# Reshaping a minibinder against a Streptomyces condensation domain

The starting design was an 82-residue minibinder modelled against a condensation domain-containing protein from an unclassified Streptomyces.

Target sequence, possibly one domain of the protein: MVWQVDVDEDLDVDAFRDAWSQVMRRHPILRTSFWGTESNDGYQLVWDDARVPLEVEDWRSRTPEAQQERLQEYLQQDRSKGFDPQDMPQWRLLLVRTADDRHQIVWSAHHAVLDGWSLSLILNDVV

Starting binder: KLRINIKAIEGGGSDMGYFEVFSALASALIYEKKPEIIDEAYEKIDELEEKLSNGMPLEEVKKEFVDFLSKFGIEVEYDIER

The predicted pose of the binder on its target:
């Protein structure tokens, strides 16, 4: 599951990270790991706090063609990593500056993030 | 104006999950760039989640949210495949 967002603005990395912290607080599924998925008795564990899984790159010194090559390389690496359902968080962010006034965001997630509303019991948070 | 182009490269999942990702991406950008409307945006998101859970089609919910954002100078263009 991968989403790409083009933003016609300069984004501040620290402000962007803080914004995603607020989003994670509002959306418990973004702070969730999944346990017992091999059986009908699977459950979710919602974490009270978590780091924003943010990677940051600056591609302004690259040509448009080299930026596309780097994007494809990143997507392949991201696919190869995958997601362990018992780990948290089940999603990742790449924030890339592609020009002085333009950013690109790549958001990837385990499919369970999209289906979390229909899944089983939520147990107490840890950490 | 804040201009956003959103594409799903690899789709999938439920309509509610799809809208949650869309609204989360928008909320992060609102929080950074137009924080004065964040409470109003969350109220609209809550309203739209309820409509979606009650059977409103996802495309209608997305259009409603895009129209809401446009009132505040946020132009969203989406090309989302399921």
């Amino acid at each position: 599951m991968v989403w790409q967002v083009d933003v016609d603005e300069d984004l501040d990395v620290d402000a962007f990270r803080d914004a995603w912290s607020q989003v994670m607080r509002r959306h418990p599924i973004l702070r969730t790991s999944f346990w017992g998925t091999e059986s009908n008795d699977g459950y979710q564990l919602v974490w009270d706090d978590a780091r924003v899984p943010l990677e940051v790159e600056d591609w302004r010194s690259r040509t448009p063609e080299a930026q596309q090559e780097r994007l494809q390389e990143y997507l392949q690496q991201d696919r190869s990593k995958g997601f362990d359902p018992q780990d948290m968080p089940q999603w990742r962010l790449l924030l890339v500056r592609t020009a002085d006034d333009r950013h690109q965001i790549v958001w990837s997630a385990h499919h369970a993030v999209l289906d979390g509303w229909s899944l089983s019991l939520i147990l107490n948070d840890v950490v | 104006k804040l201009r956003i182009n959103i594409k799903a490269i690899e789709g999938g999942g439920s309509d509610m999950g799809y809208f949650e990702v869309f609204s989360a991406l928008a909320s992060a950008l609102i929080y950074e760039k137009k924080p004065e409307i964040i409470d109003e945006a969350y109220e609209k998101i809550d309203e739209l989640e309820e409509k979606l859970s009650n059977g409103m089609p996802l495309e209608e919910v997305k259009k409603e949210f895009v129209d809401f954002l446009s009132k505040f100078g946020i132009e969203v263009e989406y090309d989302i495949e399921r």

The binder's first strand paired with the target's backbone from Val2 to Asp8. Its first helix lay across a hydrophobic surface that included target Trp3, Trp20, Trp107 and Trp117, and its second helix reached target Arg26.

Structures and outcomes alike came from computation, not experiment. Each mutant was made from, and compared with, the best design so far, called the template. Replacements always refer to the binder.

## 1. Position 24

The first mutant had valine in place of Ala24, a first-helix residue resting on target Trp20. The change seemed to help predicted binding, and this mutant became the template. The binder shifted, and valine reached target Trp107 and Trp117 as well as Trp20, probably filling space that alanine had left empty.

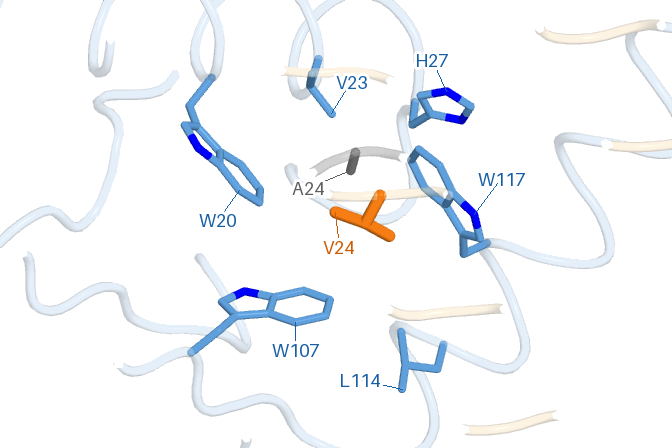
Valine (orange) in place of Ala24 (gray), with target residues including Trp20, Trp107 and Trp117 in blue. In every panel, a dashed line is a polar contact in that particular model; only those that persist from model to model count as bonds in the text.

## 2. Position 18

Glutamate went in place of Tyr18, a first-helix residue with no consistent target contact in the template. With this replacement, the binder was predicted to fall far short of the template. The pose moved and glutamate lay against target Trp3, where a charge may have been costly to shield from water.

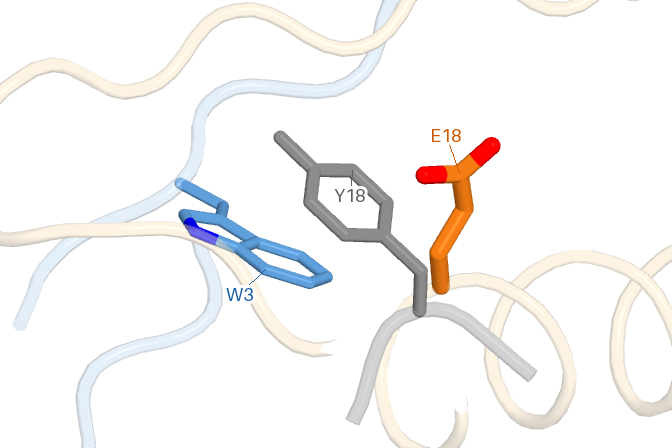
Glutamate in place of Tyr18 beside target Trp3, with the old binder overlaid on the new pose.

## 3. Positions 9 and 12

This mutant had tryptophan in place of Ile9 and arginine in place of Gly12. The strand isoleucine had paired with target Val2 and touched Gln4, while the loop glycine grazed target Met1 and Trp3. Introducing both lowered predicted binding. The binder shifted, losing the backbone bond at position 9 and a salt bridge to target Arg79. Tryptophan's bulk may have disturbed the strand, though arginine could share the blame.

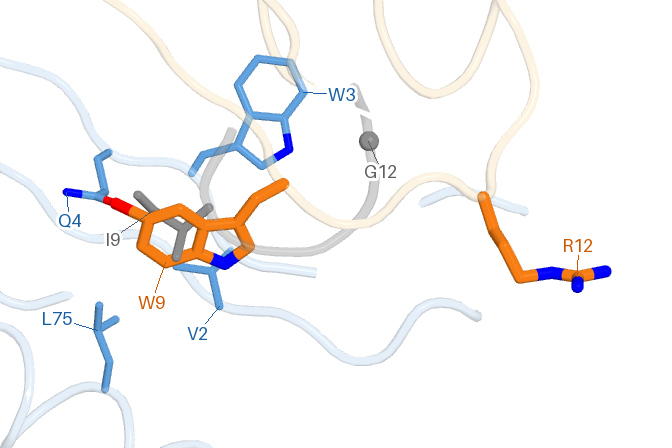
Tryptophan in place of Ile9 and arginine in place of Gly12, with target Val2, Trp3, Gln4 and Leu75.

## 4. Positions 2 and 79

Tyrosine went in place of Leu2, which touched target Val7 and Glu9 from the first strand, and glutamate in place of Asp79, a second-strand residue without a regular partner. The pair seemed to hurt predicted binding badly. Tyrosine kept only the contact with target Glu9, perhaps fitting less well than leucine, but the two replacements were not separated.

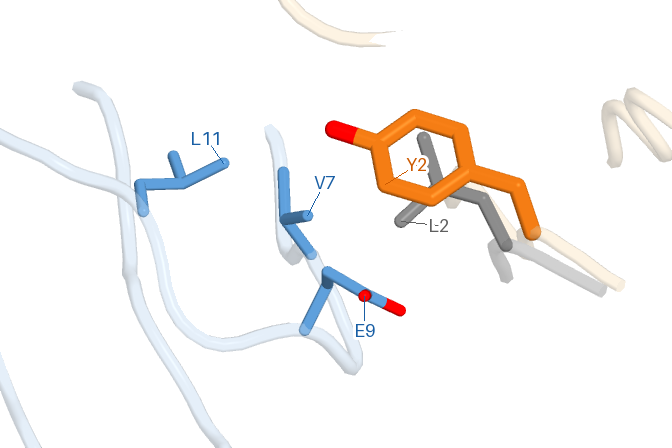
Tyrosine in place of Leu2, with target Val7, Glu9 and Leu11.

## 5. Positions 20 and 25

The first helix received methionine in place of Glu20 and glutamine in place of Leu25. Glutamate had touched target Leu114 and hydrogen-bonded to Ser118; leucine had rested on target Val5 and Trp20. With both included, the binder was expected to outbind the template, and it became the new one. Methionine spread across target Trp3, Trp107, Val113, Leu114 and Trp117, whereas glutamine only brushed target Val5. A flexible nonpolar chain in that patch plausibly explained the gain, although neither replacement was tested alone.

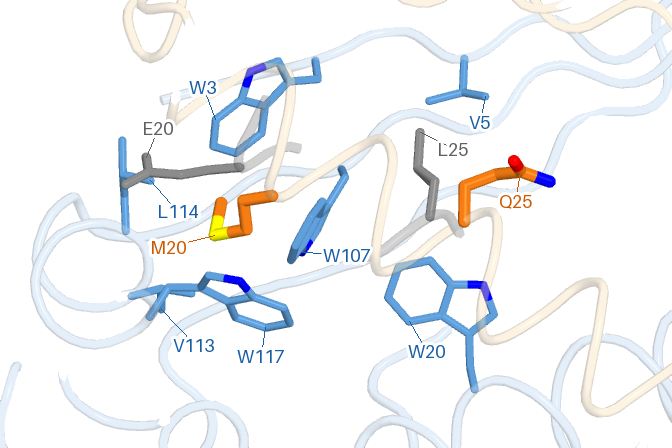
Methionine in place of Glu20 and glutamine in place of Leu25, with target residues including Val5, Trp20, Trp107 and Trp117.

## 6. Positions 8 and 12

Serine went in place of Ala8, which skimmed target Val2 and Trp3 from the strand, and glutamate in place of Gly12, whose backbone hydrogen-bonded to target Trp3. Introducing them weakened modelled binding. Serine added no contact, and position 12 lost its bond. The loop may have needed glycine's backbone freedom, though serine's part remained unknown.

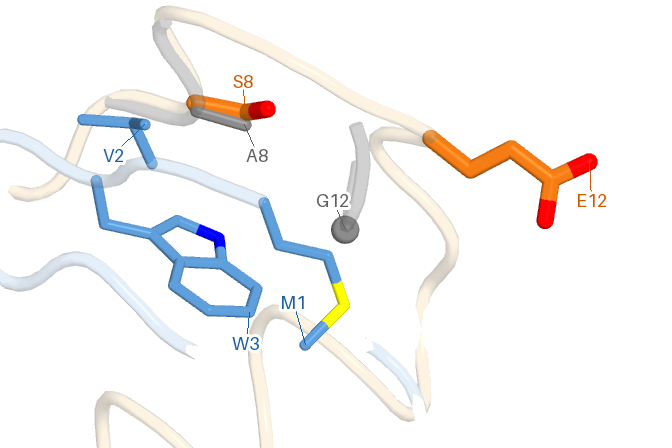
Serine in place of Ala8 and glutamate in place of Gly12, with target Met1, Val2 and Trp3.

## 7. Position 32

Valine went in place of Glu32, a first-helix residue touching target Ala15 near the like charge of target Glu9. The change was predicted to hurt greatly. Valine touched target Ala15 and Phe16, but the binder shifted and its Val24 lost target Trp107. Any relief of repulsion was apparently outweighed, perhaps because valine's branching suits helices poorly.

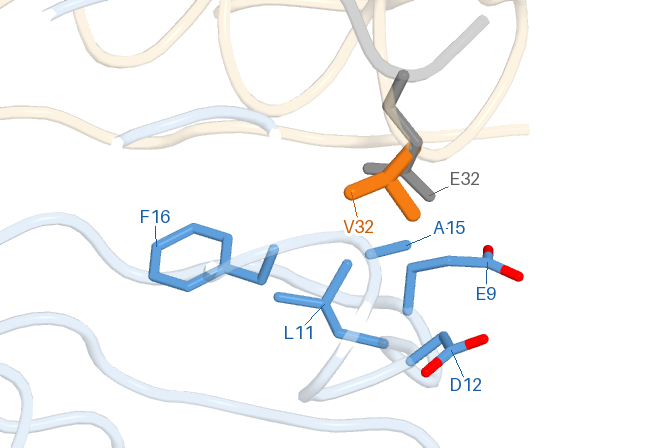
Valine in place of Glu32, with target residues including Glu9, Ala15 and Phe16.

## 8. Positions 21 and 31

The first helix took alanine in place of Val21, which touched target Trp3 and Trp107, and phenylalanine in place of Tyr31, which lay on target Ala19, Gln22 and Val23. Carrying both, the binder was expected to underperform the template. Each position kept its partners and phenylalanine added target Arg26, but binder Met20 lost target Trp3 and Trp107. Looser packing around alanine or the missing hydroxyl could have been responsible.

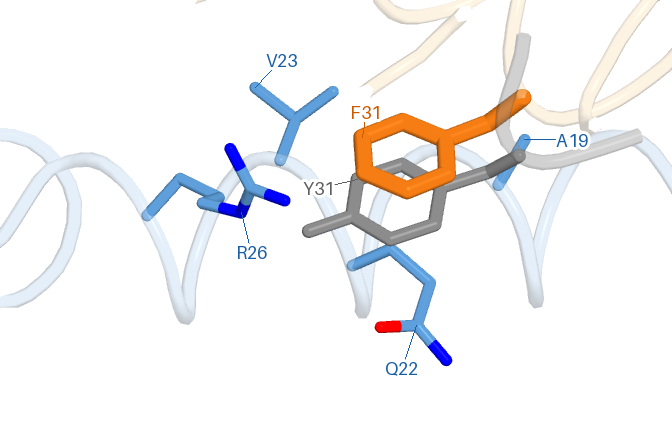
Phenylalanine in place of Tyr31, with target Ala19, Gln22, Val23 and Arg26.

## 9. Position 5

Serine went in place of Asn5, a strand residue paired with target Asp6. Introducing it left predicted binding essentially intact, and the template stayed. The pairing survived, presumably because it used backbone atoms that either residue could supply.

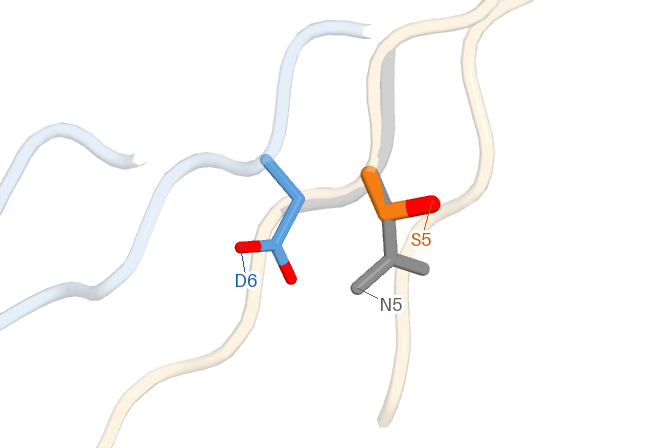
Serine in place of Asn5, with target Asp6.

## 10. Positions 3 and 10

The strand received glutamate in place of Arg3, which paired with target Asp8, and isoleucine in place of Glu10, which paired with target Val2 and formed a salt bridge to target Arg79. The combination seemed very damaging to modelled binding. The binder shifted, and the new glutamate kept its pairing but brought a like charge beside target Asp8. Isoleucine touched target Met1 and Val2 without the backbone bond or salt bridge. Repulsion and a frayed strand may both have contributed.

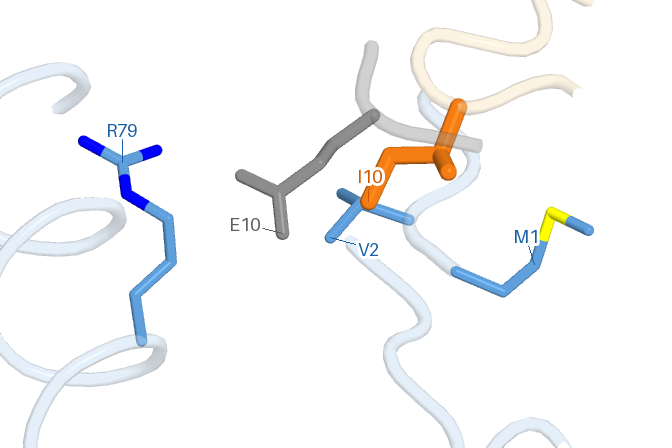
Isoleucine in place of Glu10, with target Met1, Val2 and Arg79.

## 11. Position 31

Serine went in place of Tyr31, whose side chain covered target Ala19, Gln22 and Val23. As long as serine was included, the binder was predicted to trail the template by a wide margin. Serine merely grazed target Ala15, the pose changed, and binder Met20 lost target Trp3, Val113 and Leu114. The large ring had probably helped seat the whole helix.

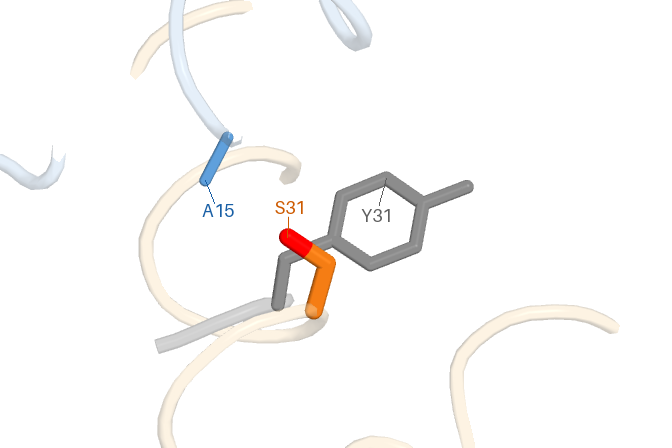
Serine in place of Tyr31 near target Ala15, with the old binder overlaid on the new pose.

## 12. Positions 16 and 31

This mutant had leucine in place of Met16, which brushed target Leu114 and Ser118 from the first helix, and glutamate in place of Tyr31, the ring on target Ala19, Gln22 and Val23. Introducing both sharply lowered computed binding. Leucine settled against target Ser118 and Leu121, while glutamate failed to retain target Val23. Given the serine result, losing the ring was the likelier cause.

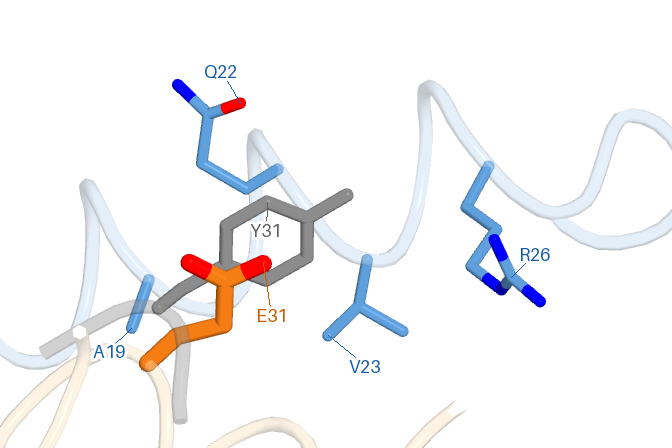
Glutamate in place of Tyr31, with target Ala19, Gln22, Val23 and Arg26.

## 13. Position 7

Glutamine went in place of Lys7, a strand residue paired with target Gln4. The change seemed to do next to nothing to predicted binding and was not kept. The backbone bond persisted, suggesting that lysine's charge mattered little here.

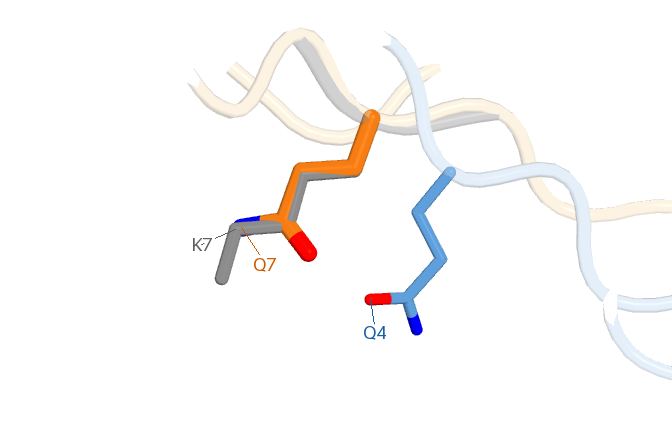
Glutamine in place of Lys7, with target Gln4.

## 14. Position 8

Glutamine went in place of Ala8, which had only glancing contact with target Val2 and Trp3. With glutamine included, the binder was expected to track the template closely, so the template stood. Glutamine leaned on target Trp3 while binder Gly12 lost its bond to that residue, possibly an even trade.

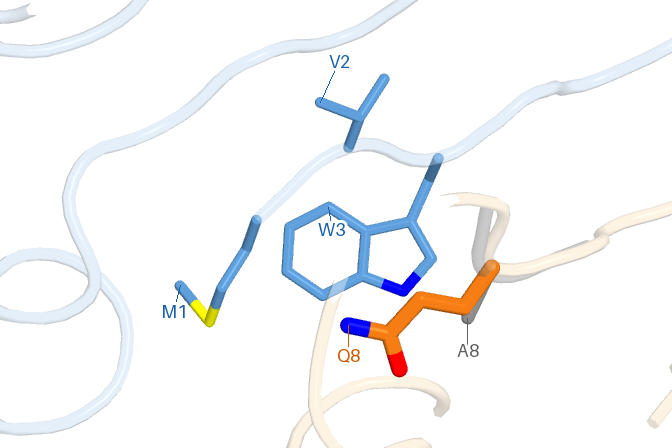
Glutamine in place of Ala8, with target Met1, Val2 and Trp3.

## 15. Positions 21 and 33

The first helix took phenylalanine in place of Val21, which sat against target Trp3 and Trp107, and histidine in place of Lys33, which formed a salt bridge with target Glu9. Introducing the pair greatly reduced predicted binding. Phenylalanine added target Leu114, and histidine exchanged the salt bridge for contact with target Leu11. Crowding by phenylalanine, the lost charge pair, or both could explain the drop.

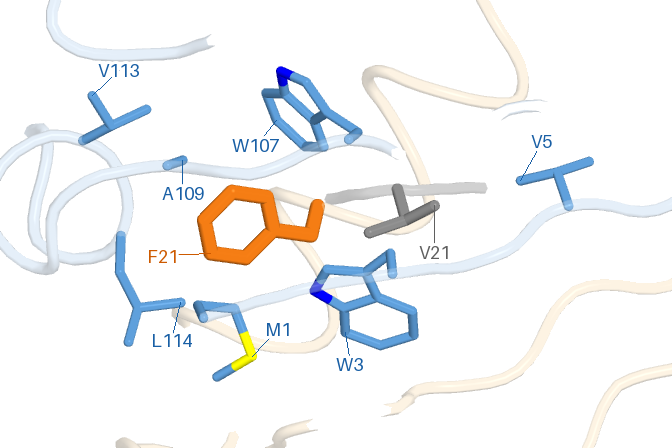
Phenylalanine in place of Val21, with target residues including Trp3, Trp107 and Leu114.

## 16. Positions 10 and 24

Serine went in place of Glu10, the partner of target Val2 and Arg79, and methionine in place of Val24, which nestled among target Trp20, Val23, Trp107 and Trp117. The changes seemed to make little difference to modelled binding and were not carried forward. Serine lost the salt bridge but, unlike isoleucine earlier, kept the backbone bond. Methionine additionally reached target Leu30. Both may have been tolerated, or their effects may have cancelled.

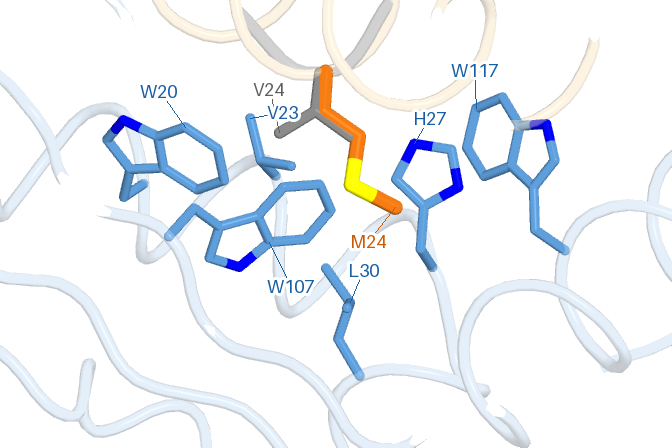
Methionine in place of Val24, with target residues including Trp20, Leu30, Trp107 and Trp117.

## 17. Positions 1 and 8

This mutant had serine in place of Lys1, which grazed target Asp8 from the chain's tip, and asparagine in place of Ala8, which skimmed target Val2 and Trp3. With both present, the binder was predicted to outbind the template, and it took over that role. Serine made no lasting contact, while asparagine touched target Trp3 and hydrogen-bonded to the backbone of target Val2. Neither serine nor glutamine at position 8 had made that bond, so it plausibly helped, though removing lysine may also have mattered.

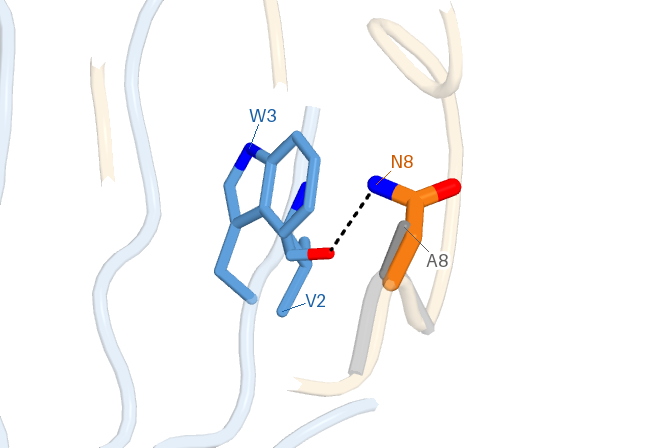
Asparagine in place of Ala8, with target Val2 and Trp3.

## 18. Positions 17 and 79

Alanine went in place of Gly17, which lightly touched target Trp3 and Leu114 from the first helix, and glutamate in place of Asp79, still without a regular partner. Introducing them lowered predicted binding steeply. Alanine pressed on target Trp3, and binder Met20 lost target Val113 and Leu114, as if the added methyl had wedged the helix away. However, glutamate at position 79, though it made no consistent contact, appeared in both this mutant and the fourth and could not be cleared.

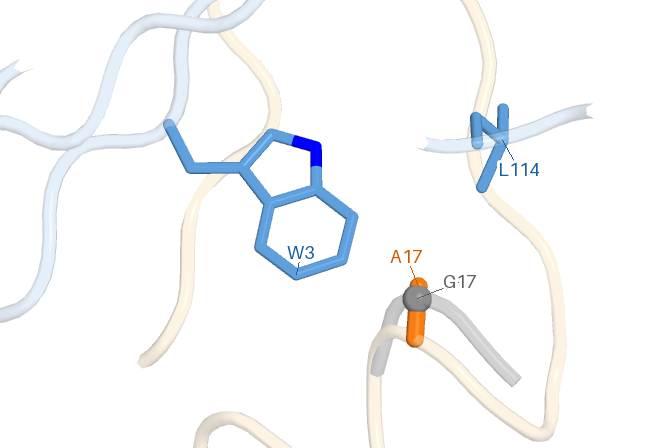
Alanine in place of Gly17 near target Trp3 and Leu114, with the old binder overlaid on the new pose.

## The final design and what the target wants

The best design was mutant 17, predicted to bind far better than the start, with a confidently modelled interface. It carried Ser1, Asn8, Met20, Val24 and Gln25.

Final binder: SLRINIKNIEGGGSDMGYFMVFSVQASALIYEKKPEIIDEAYEKIDELEEKLSNGMPLEEVKKEFVDFLSKFGIEVEYDIER

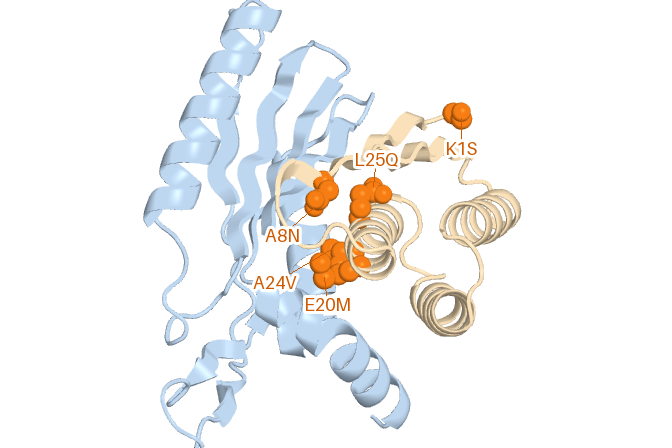
The final complex, with the target pale blue, the binder pale orange and side chains that differ from the start as orange spheres.

The predictions favored a binder strand that stayed paired with the target's backbone from Val2 to Asp8. Binder positions 5 and 7 accepted other polar side chains, while position 8 appeared to suit asparagine, which added a hydrogen bond.

On the binder's first helix, they favored a nonpolar side chain larger than alanine at position 24, the only gain traced to a single replacement, and a large aromatic ring at 31. Paired replacements pointed less firmly to methionine at 20, a mid-sized valine at 21, leucine at 2, glycines at 12 and 17, and a lysine at 33 facing target Glu9.

The predictions disfavored glutamate at binder position 18 and valine at 32, and, within pairs, tryptophan at 9 and an acid facing target Asp8. New local contacts were often not enough: the favored designs filled the target's tryptophan-rich surface while keeping both strand and helix seated.